# Notebook: a helical minibinder on an EthD family reductase

The target is an EthD family reductase from an Actinomycetes bacterium, possibly one domain of it. The binder is a 74-residue minibinder built from four helices.

Target sequence: MSKSMLLVLTNPVPGKEAEFEAWYEQQHVPEVLDIPGYVAASRWKKSHLVWPSGRPSVDQSRAALYTVEGDLEEAINALTSRVADGTIVLPDCIDIESIGITPYEFISDTE

Starting binder sequence: SREILINALEDLVDGLAIAEDYDAVYENNLKRHDLTDAQKRAVLFQFSRFKKAVEAGEKEEFLAFMRRILKGAR

The site on the target combines a helix running through Ile76, Asn77, Thr80, Ser81, Val83, Ala84 and Asp85 with a loop from Val89 to Asp92 and a stretch holding Ile96, Glu97, Ile99, Gly100 and Ile101. It is part greasy, part polar, with acidic side chains at Asp85, Asp92 and Glu97. In the starting design, binder helix 3 lies along the loop and the Ile96 to Ile101 stretch, while helices 1 and 4 cover the target's helix.

Every structure here, and every gain, loss or tie, is a computed estimate; nothing has been measured. Each variant carries one swap on the parent sequence, meaning the best design so far.

## 1. Ile69 to Gln

With Ile69 swapped to Gln, the binder is much less likely to bind, by the model, and the parent sequence stays unchanged. Ile69 sits on helix 4, where it rests against the target's Asn77, Thr80 and Ser81. Gln69 keeps Ser81 and gains a hydrogen bond to the backbone of Asn77, but loses Thr80. Nearby, the binder's Ile6 also loses its contact with Asp85. The likely reason is that a polar side chain gives up greasy packing that one new hydrogen bond does not repay.

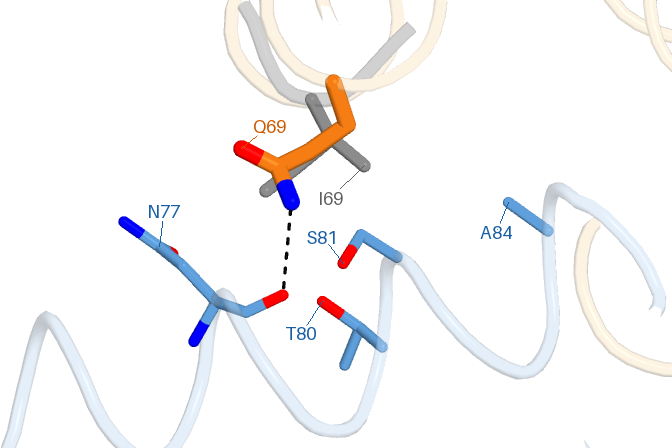
Ile69 to Gln, with the old side chain in gray, the new one in orange and the target's Asn77, Thr80, Ser81 and Ala84 in blue. Here and below, any dashes link polar atoms that lie close in one sampled model; the text goes by what most predictions agree on, which may be fewer bonds.

## 2. Ser1 to Met

Swapping Ser1 to Met is predicted to be harmless, neither helping nor hurting, so the parent sequence is kept. Ser1 is in the loop that leads into helix 1 and has no steady contact with the target. Met1 is larger and greasier, yet finds no steady partner either. With nothing touched before or after, a flat result is what one would expect.

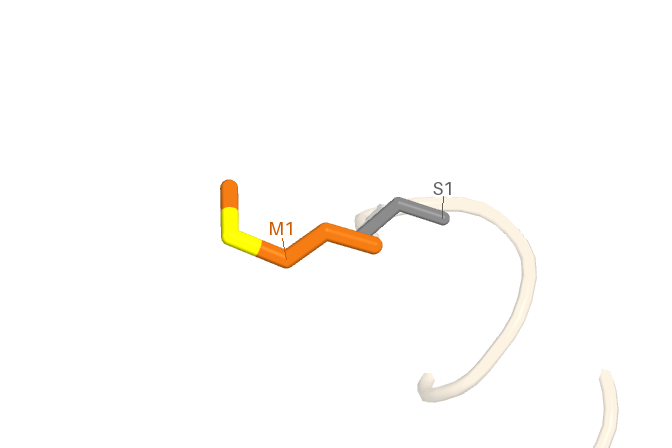
Ser1 to Met, with no target residue close enough to be drawn.

## 3. Leu44 to Phe

When Leu44 becomes Phe, the modelled interaction gets much weaker, and the swap is not carried forward. Leu44, on helix 3, packs against the target's Ile96 and Glu97. Phe44 still touches both, so the direct contacts alone do not explain the drop. The visible change is next door: the binder's Phe45 loses its contact with the target's Ile101. Perhaps the bulkier ring crowds its neighbor.

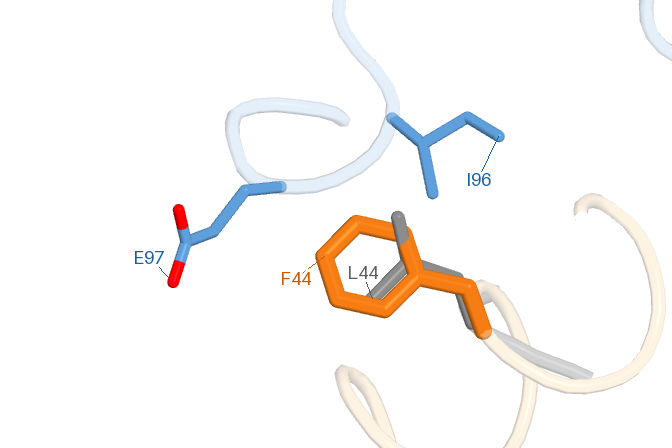
Leu44 to Phe, beside the target's Ile96 and Glu97.

## 4. Ile6 to Leu

Ile6 to Leu leaves the predicted binding about where it was, and the parent sequence stands. Ile6 is on helix 1 and packs against the target's Asp85; Leu6 does the same. The two side chains are equally greasy and nearly equal in size, which probably explains why the exchange goes unnoticed.

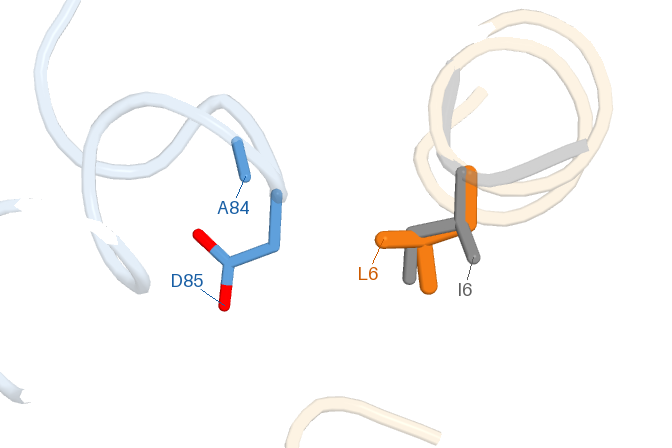
Ile6 to Leu, near the target's Ala84 and Asp85.

## 5. Lys52 to Leu

This swap, Lys52 to Leu, makes no real difference to the modelled interaction, and the parent sequence remains. Lys52 is on helix 3, where its side chain hydrogen bonds to the backbone of the target's Glu97 and Ile99. Leu52 cannot form those bonds and makes no steady contact of its own. However, the binder's Arg49 picks up a hydrogen bond to the backbone of Ile99, which may cover part of the loss.

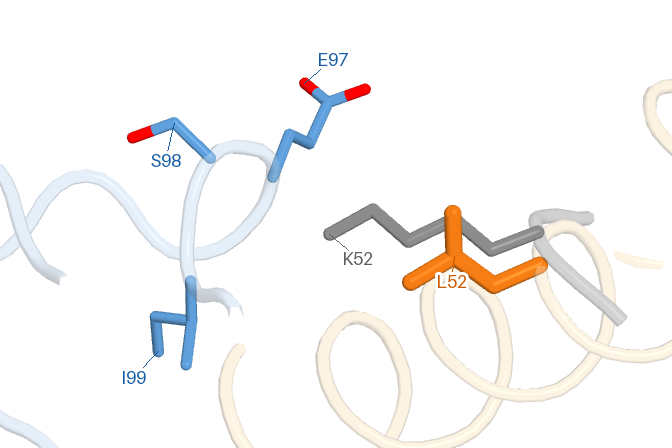
Lys52 to Leu, near the target's Glu97, Ser98 and Ile99.

## 6. Arg41 to Glu

Arg41 to Glu is predicted to be very harmful, and the parent sequence keeps its Arg. Arg41, on helix 3, hydrogen bonds to the backbone of the target's Leu90 and Pro91 and packs against Pro91, Asp92 and Ile96. For Glu41 the model settles on no reliable placement, so its new contacts cannot be read. The swap reverses the charge close to the target's acidic Asp92, and repulsion there is a reasonable suspicion.

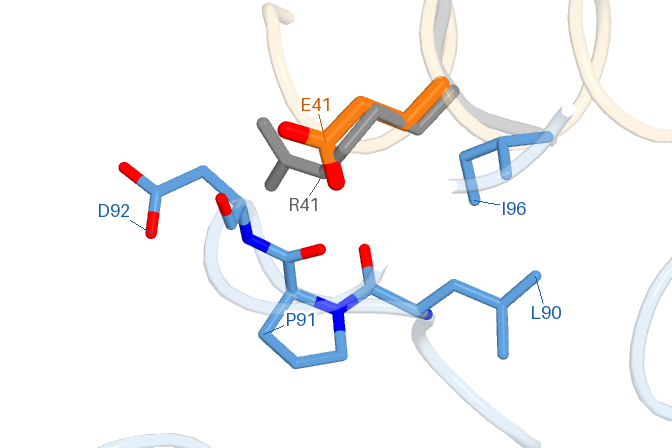
Arg41 to Glu, laid onto the earlier design's pose, with the target's Leu90, Pro91, Asp92 and Ile96.

## 7. Arg41 to Gln

By the model, the binder is again far less likely to bind with Arg41 swapped to Gln, and the parent sequence is untouched. Gln41 removes the positive charge without adding a negative one, and it can still hydrogen bond. Even so, the predicted pose is too uncertain to say which of Arg41's contacts with the target's loop survive. Repulsion cannot be the whole story at this position; losing Arg's length and positive charge seems to matter too.

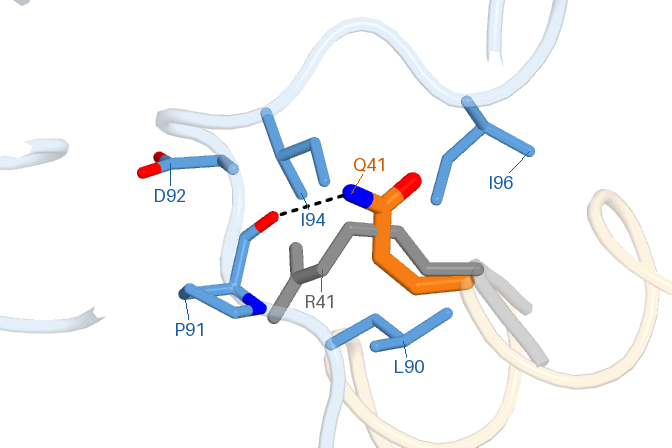
Arg41 to Gln, near the target's Leu90, Pro91, Asp92, Ile94 and Ile96.

## 8. Arg2 to Gln

Arg2 to Gln comes out level with the parent sequence, which is retained. Arg2 lies in the loop before helix 1, packing against the target's Asp85 and forming a salt bridge with it. Gln2 has no charge, so the salt bridge goes, but the packing on Asp85 remains. The model appears to give this charge pair little weight, perhaps because the contact itself survives.

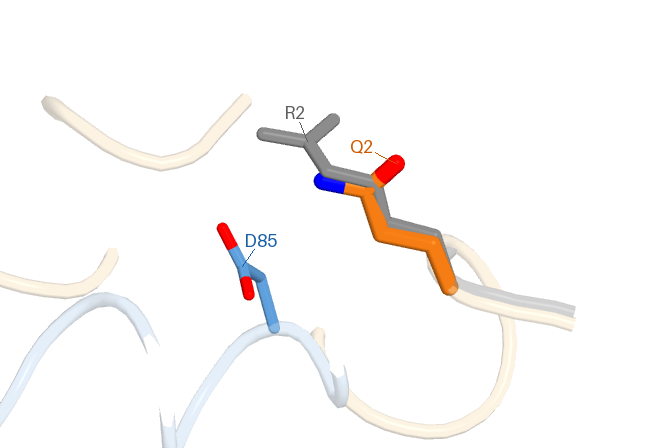
Arg2 to Gln, beside the target's Asp85.

## 9. Ser48 to Asn

The modelled interaction weakens greatly when Ser48 becomes Asn, so Ser48 stays in the parent sequence. This residue is on helix 3, only just within reach of the target's Ile96 and Glu97. No trustworthy pose emerges for Asn48, leaving its contacts unknown. Both side chains are polar, but Asn is larger, so lack of room is a plausible cause, though not a demonstrated one.

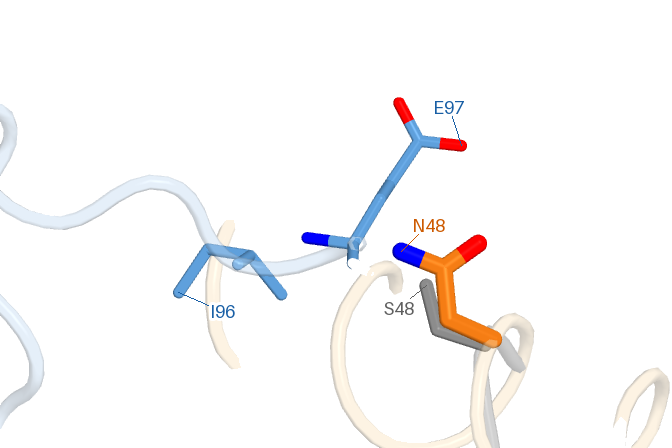
Ser48 to Asn, laid onto the earlier design's pose, with the target's Ile96 and Glu97.

## 10. Ile6 to Val

Another neutral result by prediction: Ile6 to Val neither strengthens nor weakens the binder, and the parent sequence carries on. Val6 is slightly smaller than Ile6 but still packs against the target's Asp85 from helix 1. Together with Leu at the same place, this suggests that any mid-sized greasy side chain will serve here.

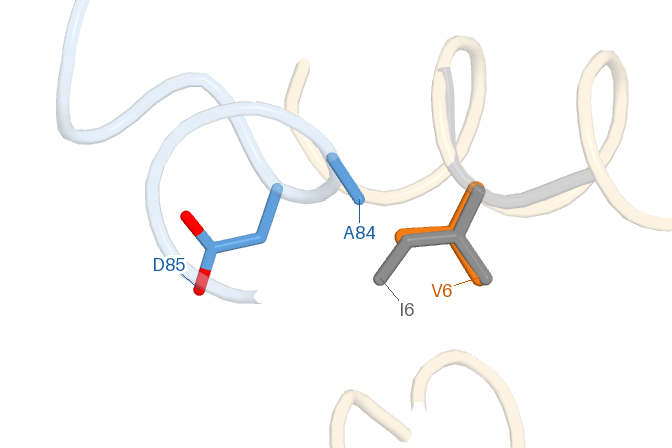
Ile6 to Val, near the target's Ala84 and Asp85.

## 11. Leu5 to Phe

Leu5 to Phe makes binding much less likely, by the model, and is left behind. Leu5 is on helix 1 and packs against the target's Ala84 and Asp85. With Phe5 the model no longer commits to a pose, so how the ring would sit is unclear. Phe is as greasy as Leu but bulkier, which points to size as the probable trouble.

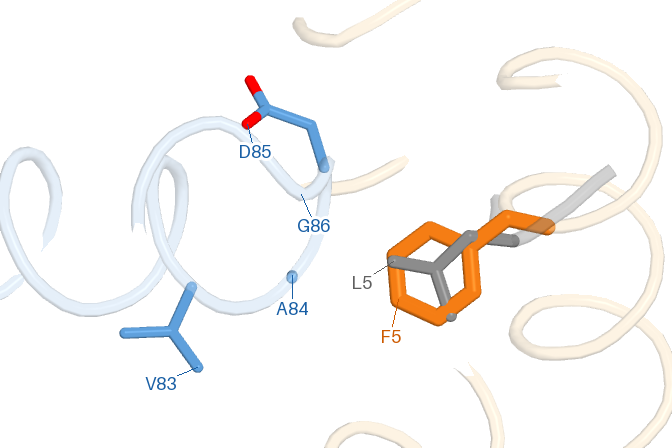
Leu5 to Phe, near the target's Val83, Ala84, Asp85 and Gly86.

## 12. Leu44 to Asp

Swapping Leu44 to Asp is predicted to be severely harmful, and the parent sequence keeps Leu44. In the parent, this helix 3 residue packs against the target's Ile96 and Glu97. Asp44 would put a negative charge beside greasy Ile96 and acidic Glu97, a poor match on both counts. That is an inference from chemistry, since the model gives no dependable pose for this variant.

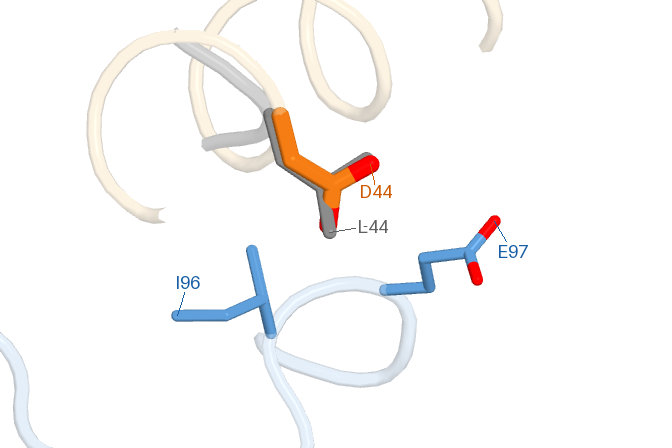
Leu44 to Asp, laid onto the earlier design's pose, with the target's Ile96 and Glu97.

## 13. Arg41 to Val

Arg41 to Val also costs a great deal of predicted binding, and the parent sequence goes forward with Arg41. Val41 is short and greasy, with no side-chain group to hydrogen bond to the backbone of the target's Leu90 and Pro91. Its pose, too, is uncertain. Acidic, neutral polar and greasy replacements have now all failed here in the model, which fits a need for a long, positively charged side chain.

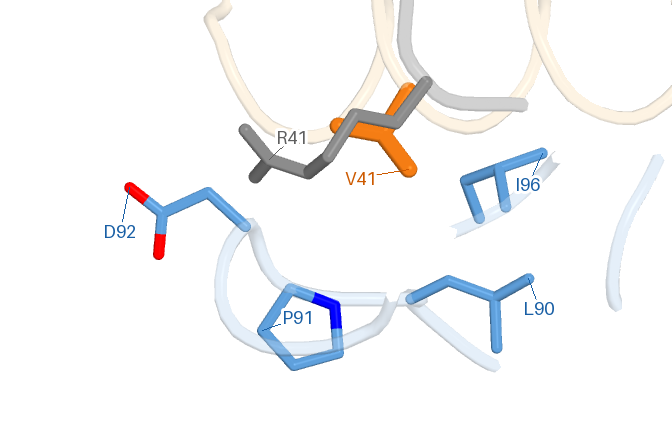
Arg41 to Val, near the target's Leu90, Pro91, Asp92 and Ile96.

## 14. Ala73 to Leu

With Ala73 swapped to Leu, the binder is more likely to bind, by the model, and this variant becomes the new parent sequence. Ala73 is near the end of helix 4, where it only grazes the target's Ser81 and Asp85. Leu73 packs firmly against both and adds Ala84. The binder's Arg49 also gains a hydrogen bond to Thr80, while Ile6 loses its contact with Asp85. The likeliest reason for the gain is that a larger greasy side chain fills space that Ala left open.

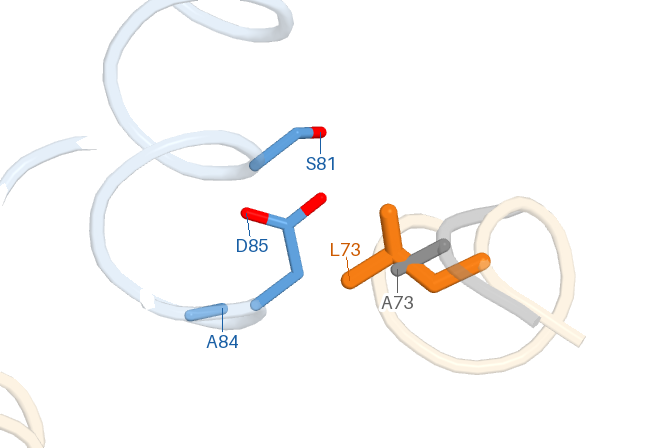
Ala73 to Leu, beside the target's Ser81, Ala84 and Asp85.

## 15. Ala24 to Glu

On the Leu73 parent, Ala24 to Glu is predicted to be neutral, and it is not adopted. Ala24 is on helix 2, with no steady contact with the target, and Glu24 makes none either. Elsewhere, the binder's Lys52 loses its hydrogen bond to the backbone of Ile99, with no net effect on the prediction. A charge placed away from the interface has little to act on.

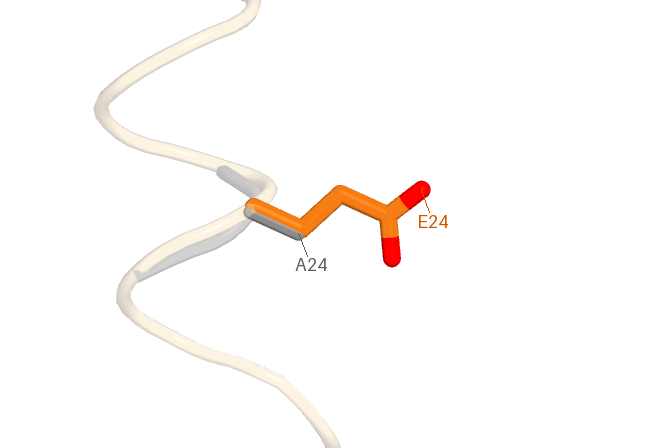
Ala24 to Glu, with no target residue close enough to be drawn.

## 16. Ala38 to Ser

The model sees no meaningful change when Ala38 becomes Ser, so the Leu73 parent sequence continues. Ala38, on helix 3, lightly brushes the target's Val89, and Ser38 does no more. The hydrogen bond from the binder's Arg49 to Thr80 disappears, yet the prediction holds steady. The swap is small, at a spot with little contact to gain or lose.

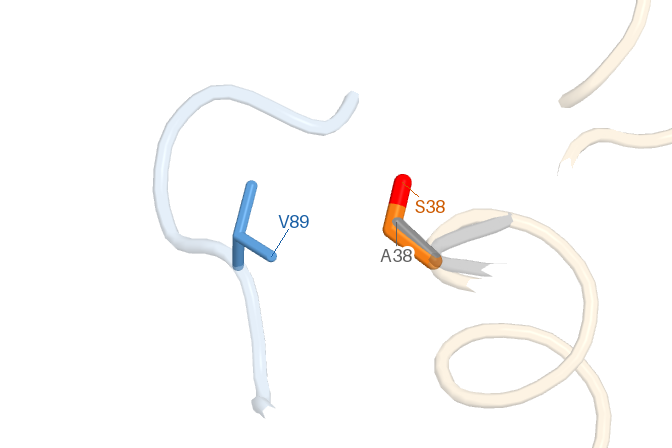
Ala38 to Ser, beside the target's Val89.

## 17. Gln46 to Phe

Gln46 to Phe strengthens the modelled interaction, and it joins Leu73 in the parent sequence. Gln46 is on helix 3, lying close to the target's Thr80, Val83 and Ala84 without packing well on them. Phe46 packs against all three. Around it, Ile6 regains Asp85, and Arg49 trades its hydrogen bond to Thr80 for one to the backbone of Ile99, a bond that Lys52 gives up. A broad greasy ring probably suits this patch better than a polar side chain.

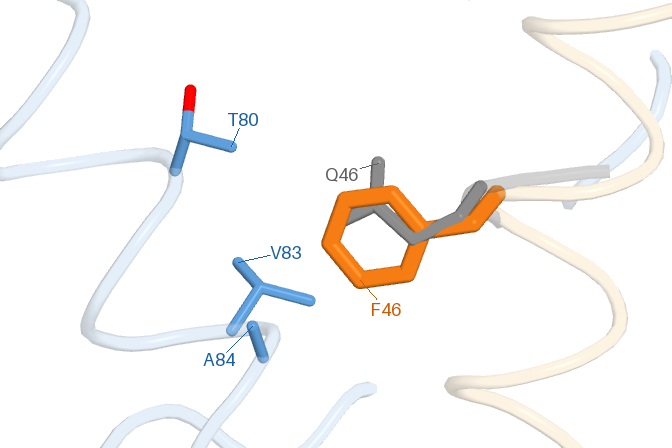
Gln46 to Phe, beside the target's Thr80, Val83 and Ala84.

## The resulting design

The best design overall carries two swaps, Ala73 to Leu and Gln46 to Phe, and is predicted to bind far better than the starting binder.

Final binder sequence: SREILINALEDLVDGLAIAEDYDAVYENNLKRHDLTDAQKRAVLFFFSRFKKAVEAGEKEEFLAFMRRILKGLR

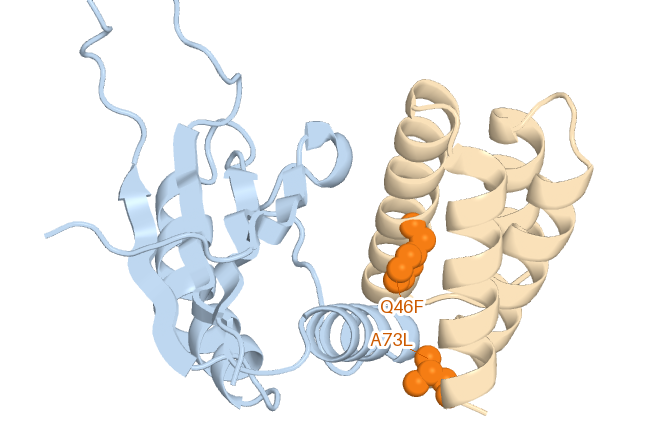
The whole final complex, with the target in pale blue, the binder in pale orange and the side chains that differ from the start as orange spheres.

## What this target wants from a binder

The predictions favor greasy side chains that fill the space over the target's helix. Leu73 covers Ser81, Ala84 and Asp85, and Phe46 covers Thr80, Val83 and Ala84; each helped as a single swap, though Phe46 was tried only with Leu73 in place. Ile69 belongs to the same surface, and the one polar replacement tried there, Gln, did badly.

At the target's loop, Arg41 is the position to protect. Glu, Gln and Val all failed there, so the predictions favor keeping a long, positive side chain near Leu90, Pro91 and Asp92.

Bigger is not always better. Leu44 tolerated neither a bulkier ring nor a negative charge beside Ile96 and Glu97. Phe in place of Leu5 and Asn in place of Ser48 also did badly, probably for lack of room, but each rests on a single swap.

Other positions are forgiving. Ile6 accepts Leu or Val against Asp85. Arg2 can lose its salt bridge and Lys52 its backbone hydrogen bonds without a predicted penalty. Positions 1, 24 and 38, with little or no contact, changed nothing when swapped. The predictions therefore favor adding greasy contact where a side chain only grazes the target's helix, keeping Arg41, and avoiding extra bulk or negative charge where helix 3 meets Ile96 and Glu97.